# Design review: a 65-residue minibinder against the ribonuclease VapC

The target is the ribonuclease VapC from Actinomycetes, and the sequence shown may be one domain of it. VapC proteins are the toxin halves of bacterial toxin–antitoxin pairs. All structures, contacts and outcomes below were computed, not measured, and whether any of these designs really binds is unknown.

Target sequence: MSYLVDTNVISELRKTRPSHHVMTWYDHAGDAELFFSVLTLAELRVWEHRLRLRDERAADSLRSWLARMIEFDHRLLPVTREICELWARMNVPDRLPIIDGFLAATARYHGLTVVTGNVKDFARTGVPVLDPFAPR

The site is a mixed surface. Its greasy part is built from the target's L13, M23, Y26, L34, F36, W65, M69 and F72, mostly on helices. Around it sit charges of both signs: the target's R14, R68 and R75 are basic, while its D27, D31, E33 and E71 are acidic. D31 lies in a loop beside the strand that carries E33 and L34.

Starting binder: MKKKKYTLEEKKEIIKEMVKEAEKKGLSFKSVYNKAKEKFGKQISPNSIFKILFLYLFFPRRGLR

Predicted structure:
């Protein structure tokens, strides 16, 4: 089983004391493969730049963390033409929020389960979704 | 060169020490992944190594849960 991990789950895992449910999911996922989108990297970079406006040390910490995360480039999935085609189909008849749509398309293309606390944002996409904040 | 049997907790601790050593030497997490894969062979999957390294990304060395 393989997962596409949304930004809100990464943010939770980075906390000093993450949700017990998120940690339980993470510890018990076993041999599940974890992936993330280049768009998730983009969101984390925006977060780093915003953080630098008020807390340079925290921004440097996030930057260093991101440098380590990028070392696992085979787990960092690009937005390809094929994913854009899936995205386009998913936005008809009803549009999705742009990032969520691309996460869903990425998950569909690679056969992944989206891991997110924002389950409702993916409900109509038909991709498998797992809420790690919920009890197991 | 025979591979000893390790429990999951032993593997986590050994990889944690590999991360500490890599940090001291300025070596990459990819180098830790390769060392762990070589040391443990089939006793650990590539994904399990990544999960342990991602755990230490979120909870740095000496960071307790």
């Amino acid at each position: 089983m393989s997962y596409l991990v949304d930004t809100n789950v990464i943010s939770e895992l980075r906390k000093t004391r993450p949700s017990h449910h998120v940690m339980t999911w993470y510890d018990h996922a076993g041999d599940a493969e974890l992936f993330f989108s280049v768009l998730t990297l983009a969101e984390l970079r925006v977060w780093e730049h915003r953080l630098r406006l008020r807390d340079e040390r925290a921004a440097d910490s996030l930057r260093s963390w991101l440098a380590r995360m990028i070392e696992f480039d085979h787990r960092l999935l690009p937005v390809t033409r094929e994913i854009c085609e899936l995205w386009a189909r998913m936005n008809v008849p009803d549009r999705l929020p742009i990032i969520d749509g691309f996460l869903a398309a990425t998950a569909r293309y690679h056969g992944l389960t989206v891991v997110t606390g924002n389950v409702k944002d993916f409900a109509r996409t038909g991709v498998p979704v797992l809420d790690p904040f919920a009890p197991r | 060169m025979k591979k000893k049997k390790y429990t999951l907790e032993e593997k986590k601790e050994i990889i944690k020490e590999m991360v500490k050593e890599a940090e001291k030497k300025g070596l990459s997490f990819k180098s830790v992944y390769n060392k762990a894969k070589e040391k443990f062979g089939k006793q650990i999957s590539p994904n399990s190594i990544f999960k342990i390294l991602f755990l230490y990304l979120f909870f740095p060395r000496r960071g307790l849960r």

In the starting model, the binder met this site with the loop at L27, the front of helix 2 (F29, K30), much of helix 3 (N47 to L55) and the tail after it (L57 to F59). Each variant below was built on the working design, meaning the best one so far.

Variant 1. The swaps were N47M and K51N, both on helix 3. What they do, basically, is reduce predicted binding, so the working design stayed as it was. N47 had hydrogen-bonded to the target's D31 backbone and to R75, and had lain against D31 and E33. K51 had hydrogen-bonded to the backbones of the target's Y26 and G30. The variant's interface could not be modelled with confidence, so the new contacts are unknown. One likely reason is that methionine cannot replace the polar bonds N47 made.

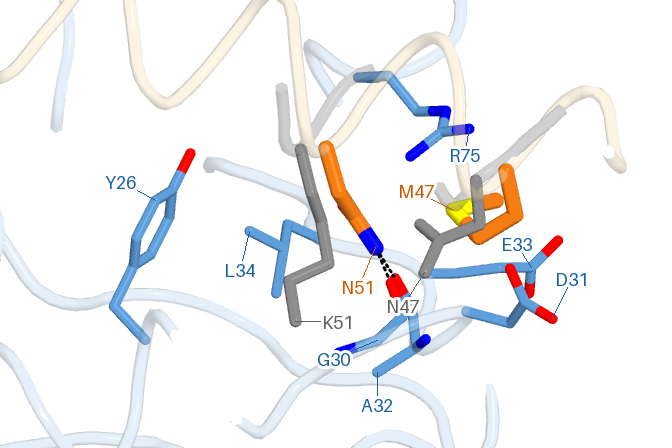
N47M and K51N on the binder, with the old side chains in gray, the new ones in orange and the target's Y26, G30, D31, A32, E33, L34 and R75 in blue. In every panel, a dashed line is a polar contact in that particular model; a bond that most other predictions lack is treated as absent in the text.

Variant 2. The swaps were S48M on helix 3 and F58V in the tail. Introduced into the working design, they produced no net change in predicted binding and were not kept. S48 had hydrogen-bonded to the target's D31; M48 only grazed D31 and G30. V58 still touched the target's L13, R14 and W65 but lost I10, as a smaller side chain might. The binder's Y33 and F50 gained contacts with the target's F72 and F36, which may have offset the losses.

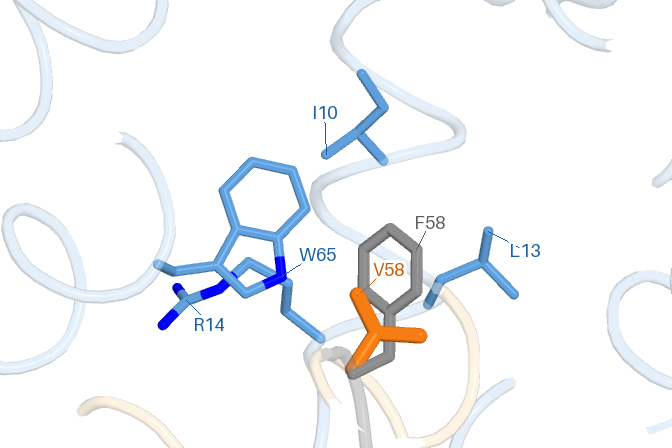
F58V on the binder, beside the target's I10, L13, R14 and W65.

Variant 3. Consider F54S and L55Y, neighbors on helix 3. Relative to the working design, the predicted affinity was lowered, and neither swap was carried forward. F54 had rested on the target's L34 and F72, and L55 on Y26, to which its backbone also bonded. No reliable interface was modelled for the variant. Serine is small and polar, so it probably filled F54's greasy contact poorly; what tyrosine did at 55 cannot be separated from that.

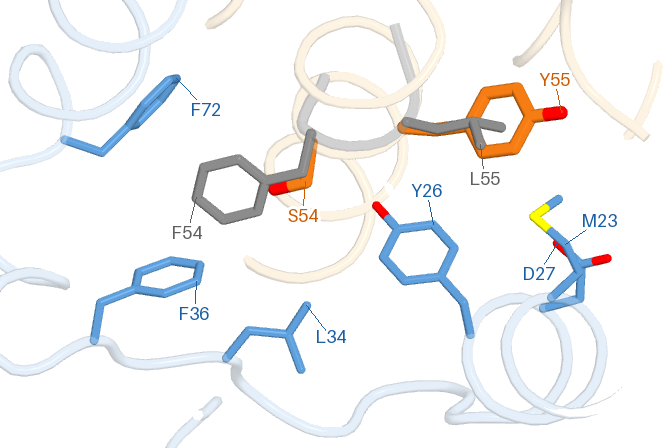
F54S and L55Y on the binder, with the target's M23, Y26, D27, L34, F36 and F72.

Variant 4. The swaps were F58P and R61D, both in the tail. Carrying them, the binder was unchanged in predicted binding relative to the working design, which stood. F58 had sat against the target's I10, L13, R14 and W65; P58 made only slight contact with R14, S61, W65 and R68. R61 had no steady contact, whereas D61 hydrogen-bonded to the target's T16. The whole pose moved, and E23 of the binder formed a salt bridge with the target's R68 while L27 lost its backbone bond there. With so much rearranged, the level result has no single explanation.

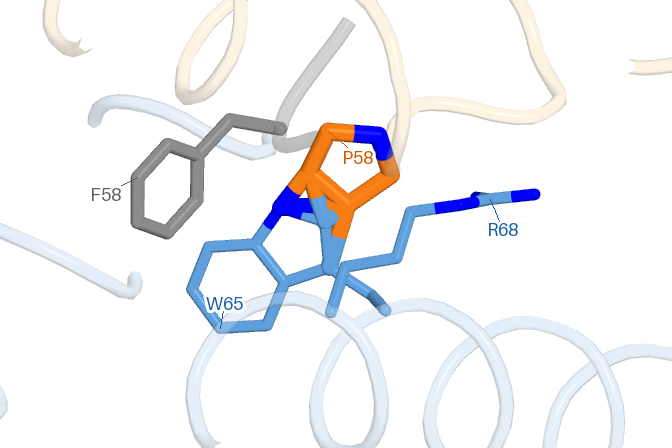
F58P, with the old binder laid onto the new pose, near the target's W65 and R68.

Variant 5. The swaps were S28V, in the loop before helix 2, and K30R, on that helix. Applied to this binder, they were predicted to be detrimental to binding the target, and were dropped. S28 had made only faint contact with the target's R68 and E71. K30 had formed a salt bridge with the target's D73 and a backbone bond to E71. Arginine keeps the positive charge, so charge alone does not explain the loss, and without a trustworthy model of the new interface the cause stays open.

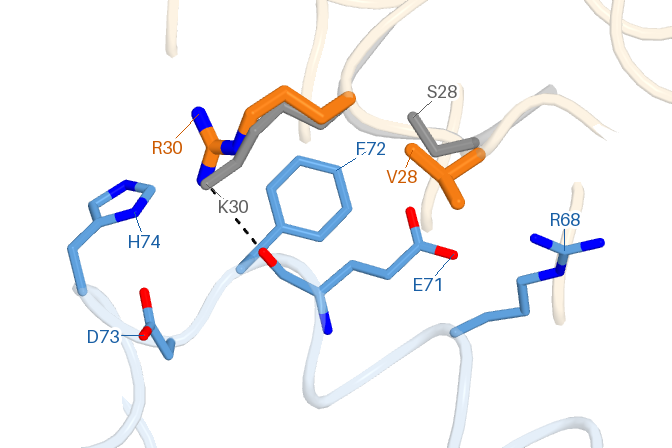
S28V and K30R on the binder, with the target's R68, E71, F72, D73 and H74.

Variant 6. The swaps were F50A and F54R, one turn apart on helix 3. Computed for the pair: weaker binding to the target, so the working design held. F50 had covered the target's F72, H74 and R75, and F54 had covered L34 and F72. The new interface was not confidently modelled. The likely reason is that the pair removed two aromatic rings from around the target's F72, leaving a small side chain and a charged one.

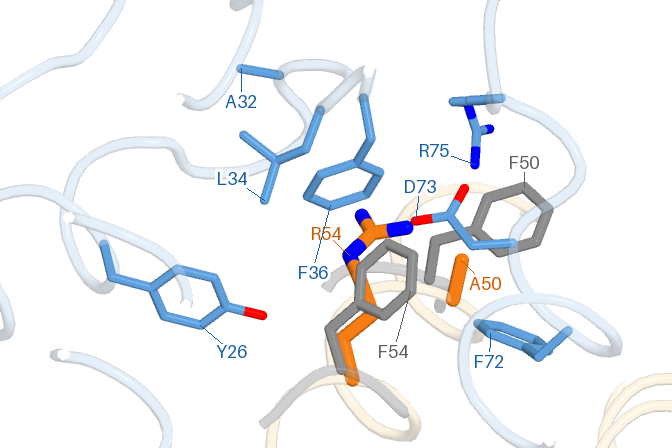
F50A and F54R on the binder, with the target's Y26, A32, L34, F36, F72, D73 and R75.

Variant 7. The swaps were F50H and L55A, again on helix 3. What they do, basically, is leave predicted binding as it was, and they were not adopted. H50 stayed against the target's F72 and H74 and exchanged its contact with R75 for a hydrogen bond. A55 kept both the backbone bond to the target's Y26 and the contact with it. Histidine is also an aromatic ring, which may be why it served here.

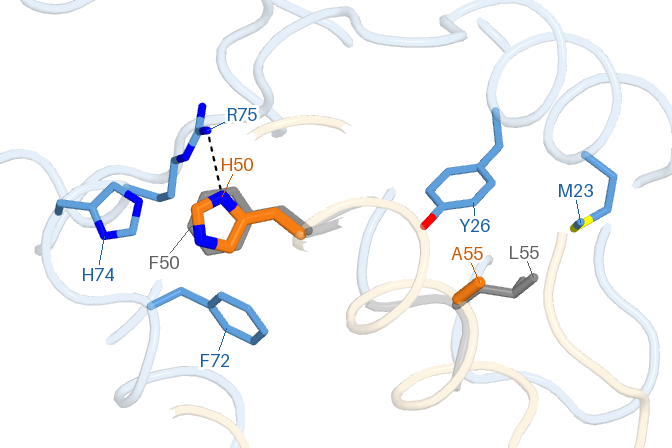
F50H and L55A on the binder, with the target's M23, Y26, F72, H74 and R75.

Variant 8. The swaps were F29K on helix 2 and N47R on helix 3. Introduced into the working design, they produced a loss in predicted binding and were set aside. F29 had lain on the target's R68 and F72, with a backbone bond to E71; N47 had bonded to D31's backbone and to R75. The new contacts could not be modelled reliably. Both swaps put positive charge near a target arginine, R68 in one case and R75 in the other, and repulsion is a plausible cause.

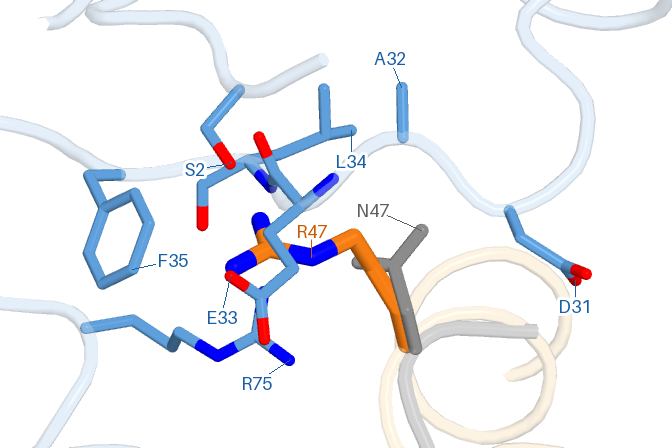
N47R, with the variant laid onto the earlier design's pose, near the target's S2, D31, A32, E33, L34, F35 and R75.

Variant 9. Consider S45T, in the loop before helix 3, and F58L, in the tail. Relative to the working design, the predicted affinity was neither raised nor lowered, and the design stood. S45 had only brushed the target's D31, and T45 held no steady contact. L58 kept the target's R14 and W65 but lost I10 and L13. The binder's F54 newly reached the target's W65, which may have helped balance this.

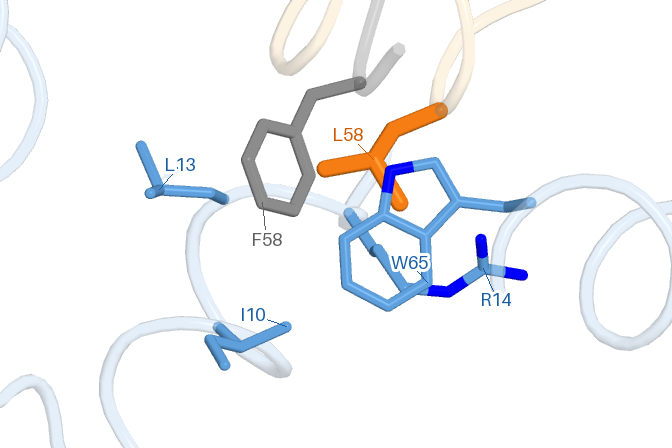
F58L on the binder, with the target's I10, L13, R14 and W65.

Variant 10. The swaps were L27K and L57I, in the loops on either side of the main helical contacts. Carrying them, the binder was unchanged in predicted binding relative to the working design, and they went no further. L27 had given a backbone bond to the target's R68, and L57 had covered W65, R68 and M69 with a backbone bond to W65. Neither replacement kept a steady contact. New contacts arose elsewhere, including a salt bridge from the binder's E23 to the target's R68, but they do not clearly explain why so large a local loss cost nothing.

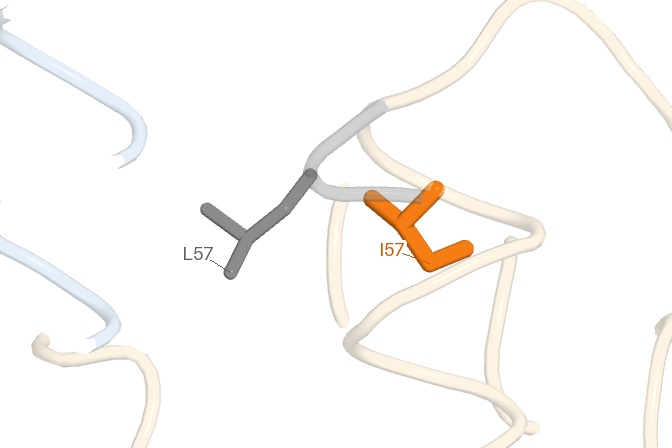
L57I, with the old binder laid onto the new pose; no target residue is close enough to be drawn.

Variant 11. The swaps were L53A and L55F on helix 3. Applied to this binder, they were predicted to be detrimental to binding the target, and the working design was retained. L53 had touched the target's F72, and L55 had touched Y26 as well as bonding to it through its backbone. The new interface was not resolved with confidence. Alanine's smaller surface against F72 may be part of the cost, but the bulkier ring at 55 could equally be to blame.

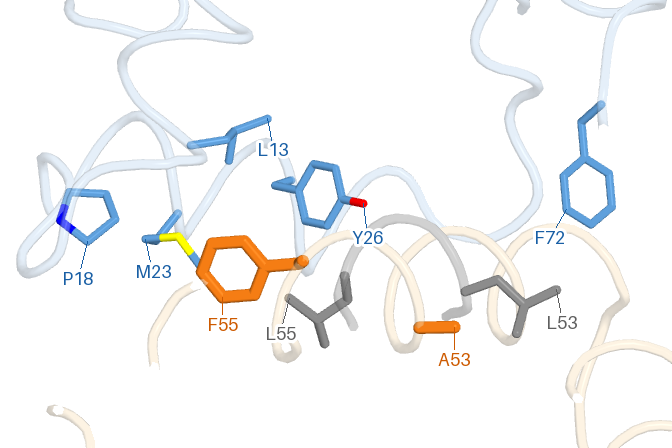
L53A and L55F on the binder, with the target's L13, P18, M23, Y26 and F72.

Variant 12. The swaps were N47R and F50L on helix 3, and R65V at the chain's end. Computed for the three: weaker binding to the target, and none was kept. N47 had bonded to the target's D31 backbone and R75, F50 had covered F72, H74 and R75, and R65 had no steady contact. The variant gave no dependable interface. Arginine at 47 would again bring positive charge toward the target's R75, a possible reason, though F50L also took away an aromatic ring.

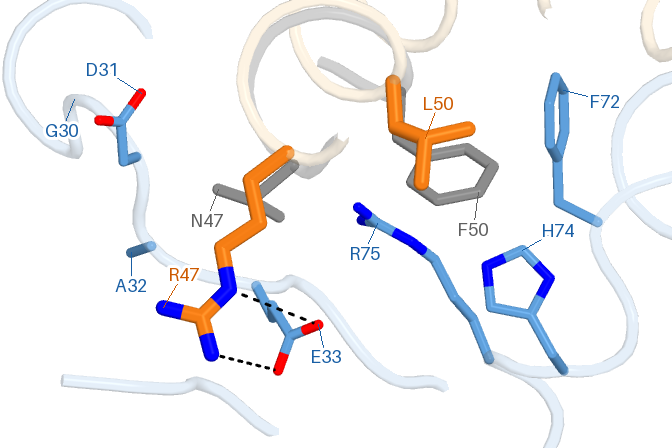
N47R and F50L on the binder, with the target's G30, D31, A32, E33, F72, H74 and R75.

Variant 13. The swaps were E23D on helix 1, L27G in the loop before helix 2, and L57M in the tail. What they do, basically, is leave predicted binding as it was, so the working design did not change. D23 formed a salt bridge with the target's R68, which E23 had only skimmed. G27 lost the backbone bond to that same R68. M57 still covered the target's W65, R68 and M69, as might be expected of a greasy side chain of similar size.

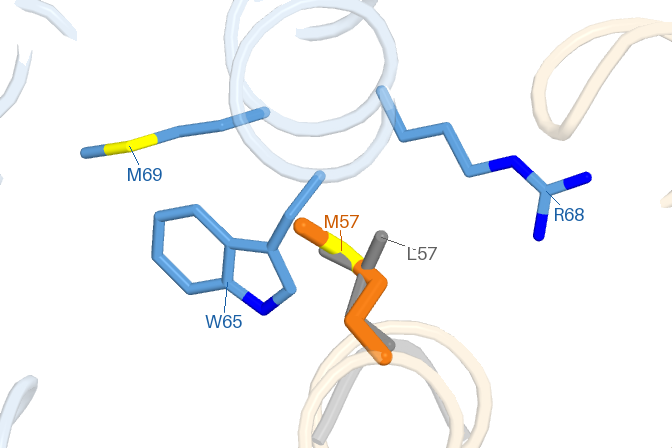
L57M on the binder, with the target's W65, R68 and M69.

Variant 14. The swaps were F29H on helix 2, F50L on helix 3 and F58Q in the tail. Introduced into the working design, they produced a loss in predicted binding and were rejected. All three phenylalanines had touched the target: F29 at R68 and F72, F50 at F72, H74 and R75, and F58 at I10, L13, R14 and W65. The new contacts were not confidently placed. Losing greasy aromatic surface at three points is the likely reason, with no way to divide the blame.

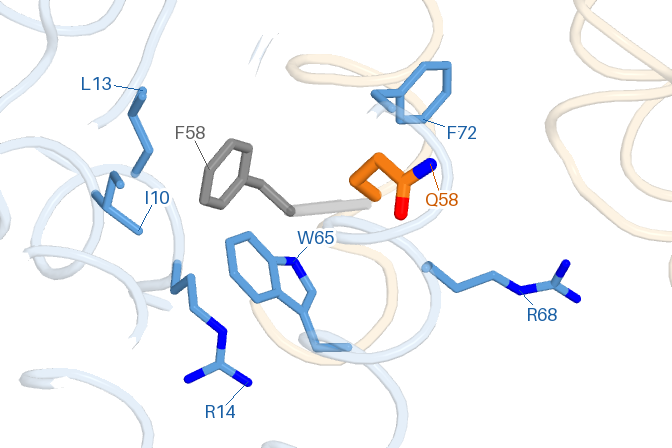
F58Q, with the variant laid onto the earlier design's pose, near the target's I10, L13, R14, W65, R68 and F72.

Variant 15. Consider F29M on helix 2 and S48R on helix 3. Relative to the working design, the predicted affinity was raised, and both swaps were carried forward. M29 kept everything F29 had: contact with the target's R68 and F72, and the backbone bond to E71. S48's hydrogen bond to the target's D31 became a salt bridge from R48, which also lay against G30. Opposite charges meeting at D31 may explain the gain, though the swaps were not tested apart.

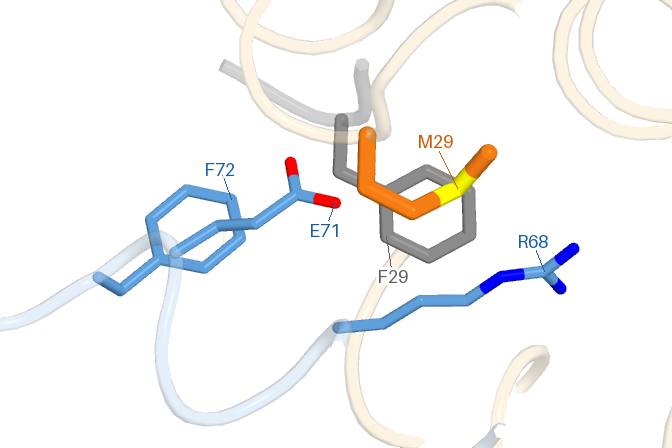
F29M on the binder, with the target's R68, E71 and F72.

Variant 16. The swaps, now on a design carrying M29 and R48, were S45K in the loop before helix 3 and R48P on the helix. Carrying them, the binder was greatly impaired in predicted binding relative to the working design, which was kept. S45 had hydrogen-bonded to the target's D31, and R48 had held its salt bridge there. No credible interface was modelled afterward. Proline has no charge to offer D31 and tends to disturb helices, either of which could have contributed.

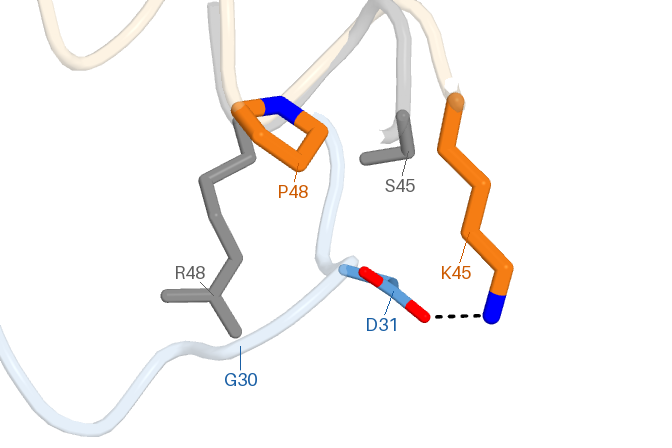
S45K and R48P on the binder, with the target's G30 and D31.

Variant 17. The swaps were N47D on helix 3 and F58P in the tail. Applied to this binder, they were predicted to be beneficial for binding the target, and both were carried forward. N47 had hydrogen-bonded to the target's R75; D47 made a salt bridge with it, although its charge also sat close to the like-charged E33. P58 only skimmed the target's R14, S61 and W65, where F58 had been well seated. The pose shifted, and F54's backbone now bonded to the target's R14. The attraction between D47 and R75 is a reasonable but unproven source of the gain.

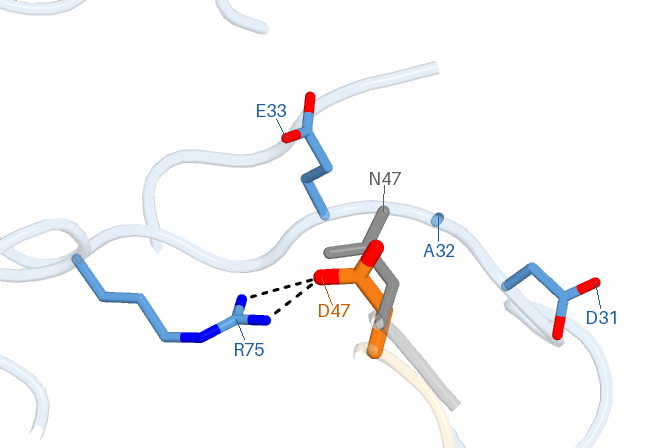
N47D on the binder, with the target's D31, A32, E33 and R75.

Variant 18. The swaps, on a design now also carrying D47 and P58, were E23V on helix 1, L55Y on helix 3 and L57M in the tail. Computed for the three: tighter binding to the target, and all were kept. V23 settled against the target's R68, which E23 had barely met. Y55 kept the backbone bond to the target's R14 but moved its side-chain contact from Y26 to M23. M57 held the target's W65 and R68 but lost L57's backbone bond to R14. More greasy contact may have helped, though the three effects cannot be separated.

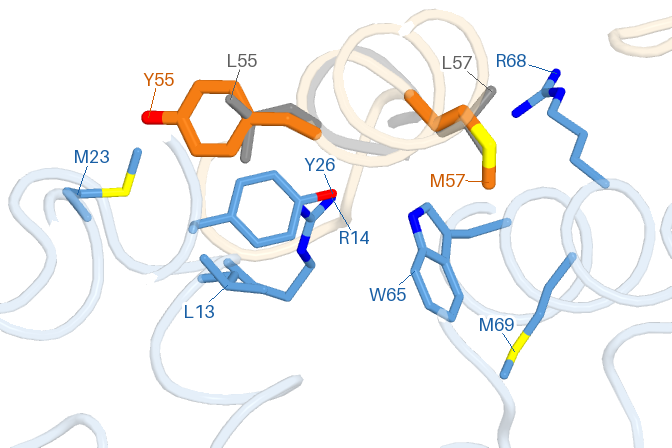
L55Y and L57M on the binder, with the target's L13, R14, M23, Y26, W65, R68 and M69.

That last variant was the best overall, predicted to bind far better than the starting design. It carries E23V, F29M, N47D, S48R, L55Y, L57M and F58P, and its interface was modelled with confidence.

Final binder: MKKKKYTLEEKKEIIKEMVKEAVKKGLSMKSVYNKAKEKFGKQISPDRIFKILFYYMPFPRRGLR

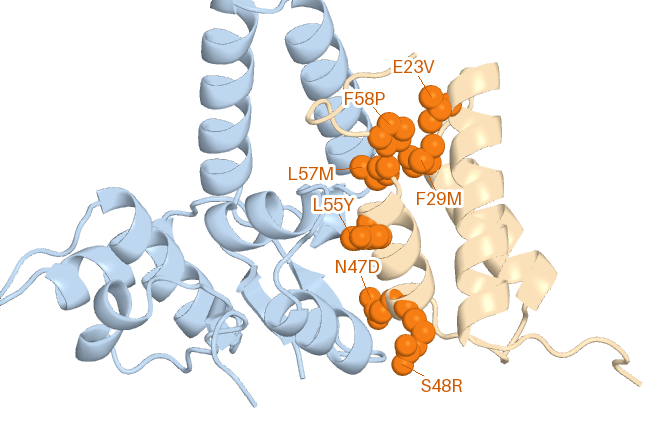
The whole final complex, with the target in pale blue, the binder in pale orange and the side chains that differ from the start as orange spheres.

What this target wants, as far as the predictions go, is a greasy helix 3 flanked by well-placed charges. Around the target's F72, they favor an aromatic ring at binder position 50: phenylalanine stayed, histidine was tolerated, and alanine and leucine appeared only in losing combinations. Keeping F54 and L53 also looks prudent, since every variant that changed either one lost, always with a partner swap. Position 29 favors a greasy side chain, phenylalanine or methionine, over lysine or histidine.

For charge, the predictions favor a basic residue at 48 facing the target's D31, and an acidic one at 47 facing R75, despite the nearby E33. Arginine at 47 was in two losing variants and is best avoided, as is the pairing of lysine at 45 with proline at 48. K30 and K51 are best left alone, though each was tested only once and in company.

Other positions are more forgiving. Position 58 accepted valine, leucine and proline without a predicted penalty, and position 57 accepted isoleucine and methionine. Position 55 depends on its surroundings: tyrosine appeared in both a losing and a winning variant. Since nearly every swap was tested in company, the most useful next step would be to test the final design's changes one at a time.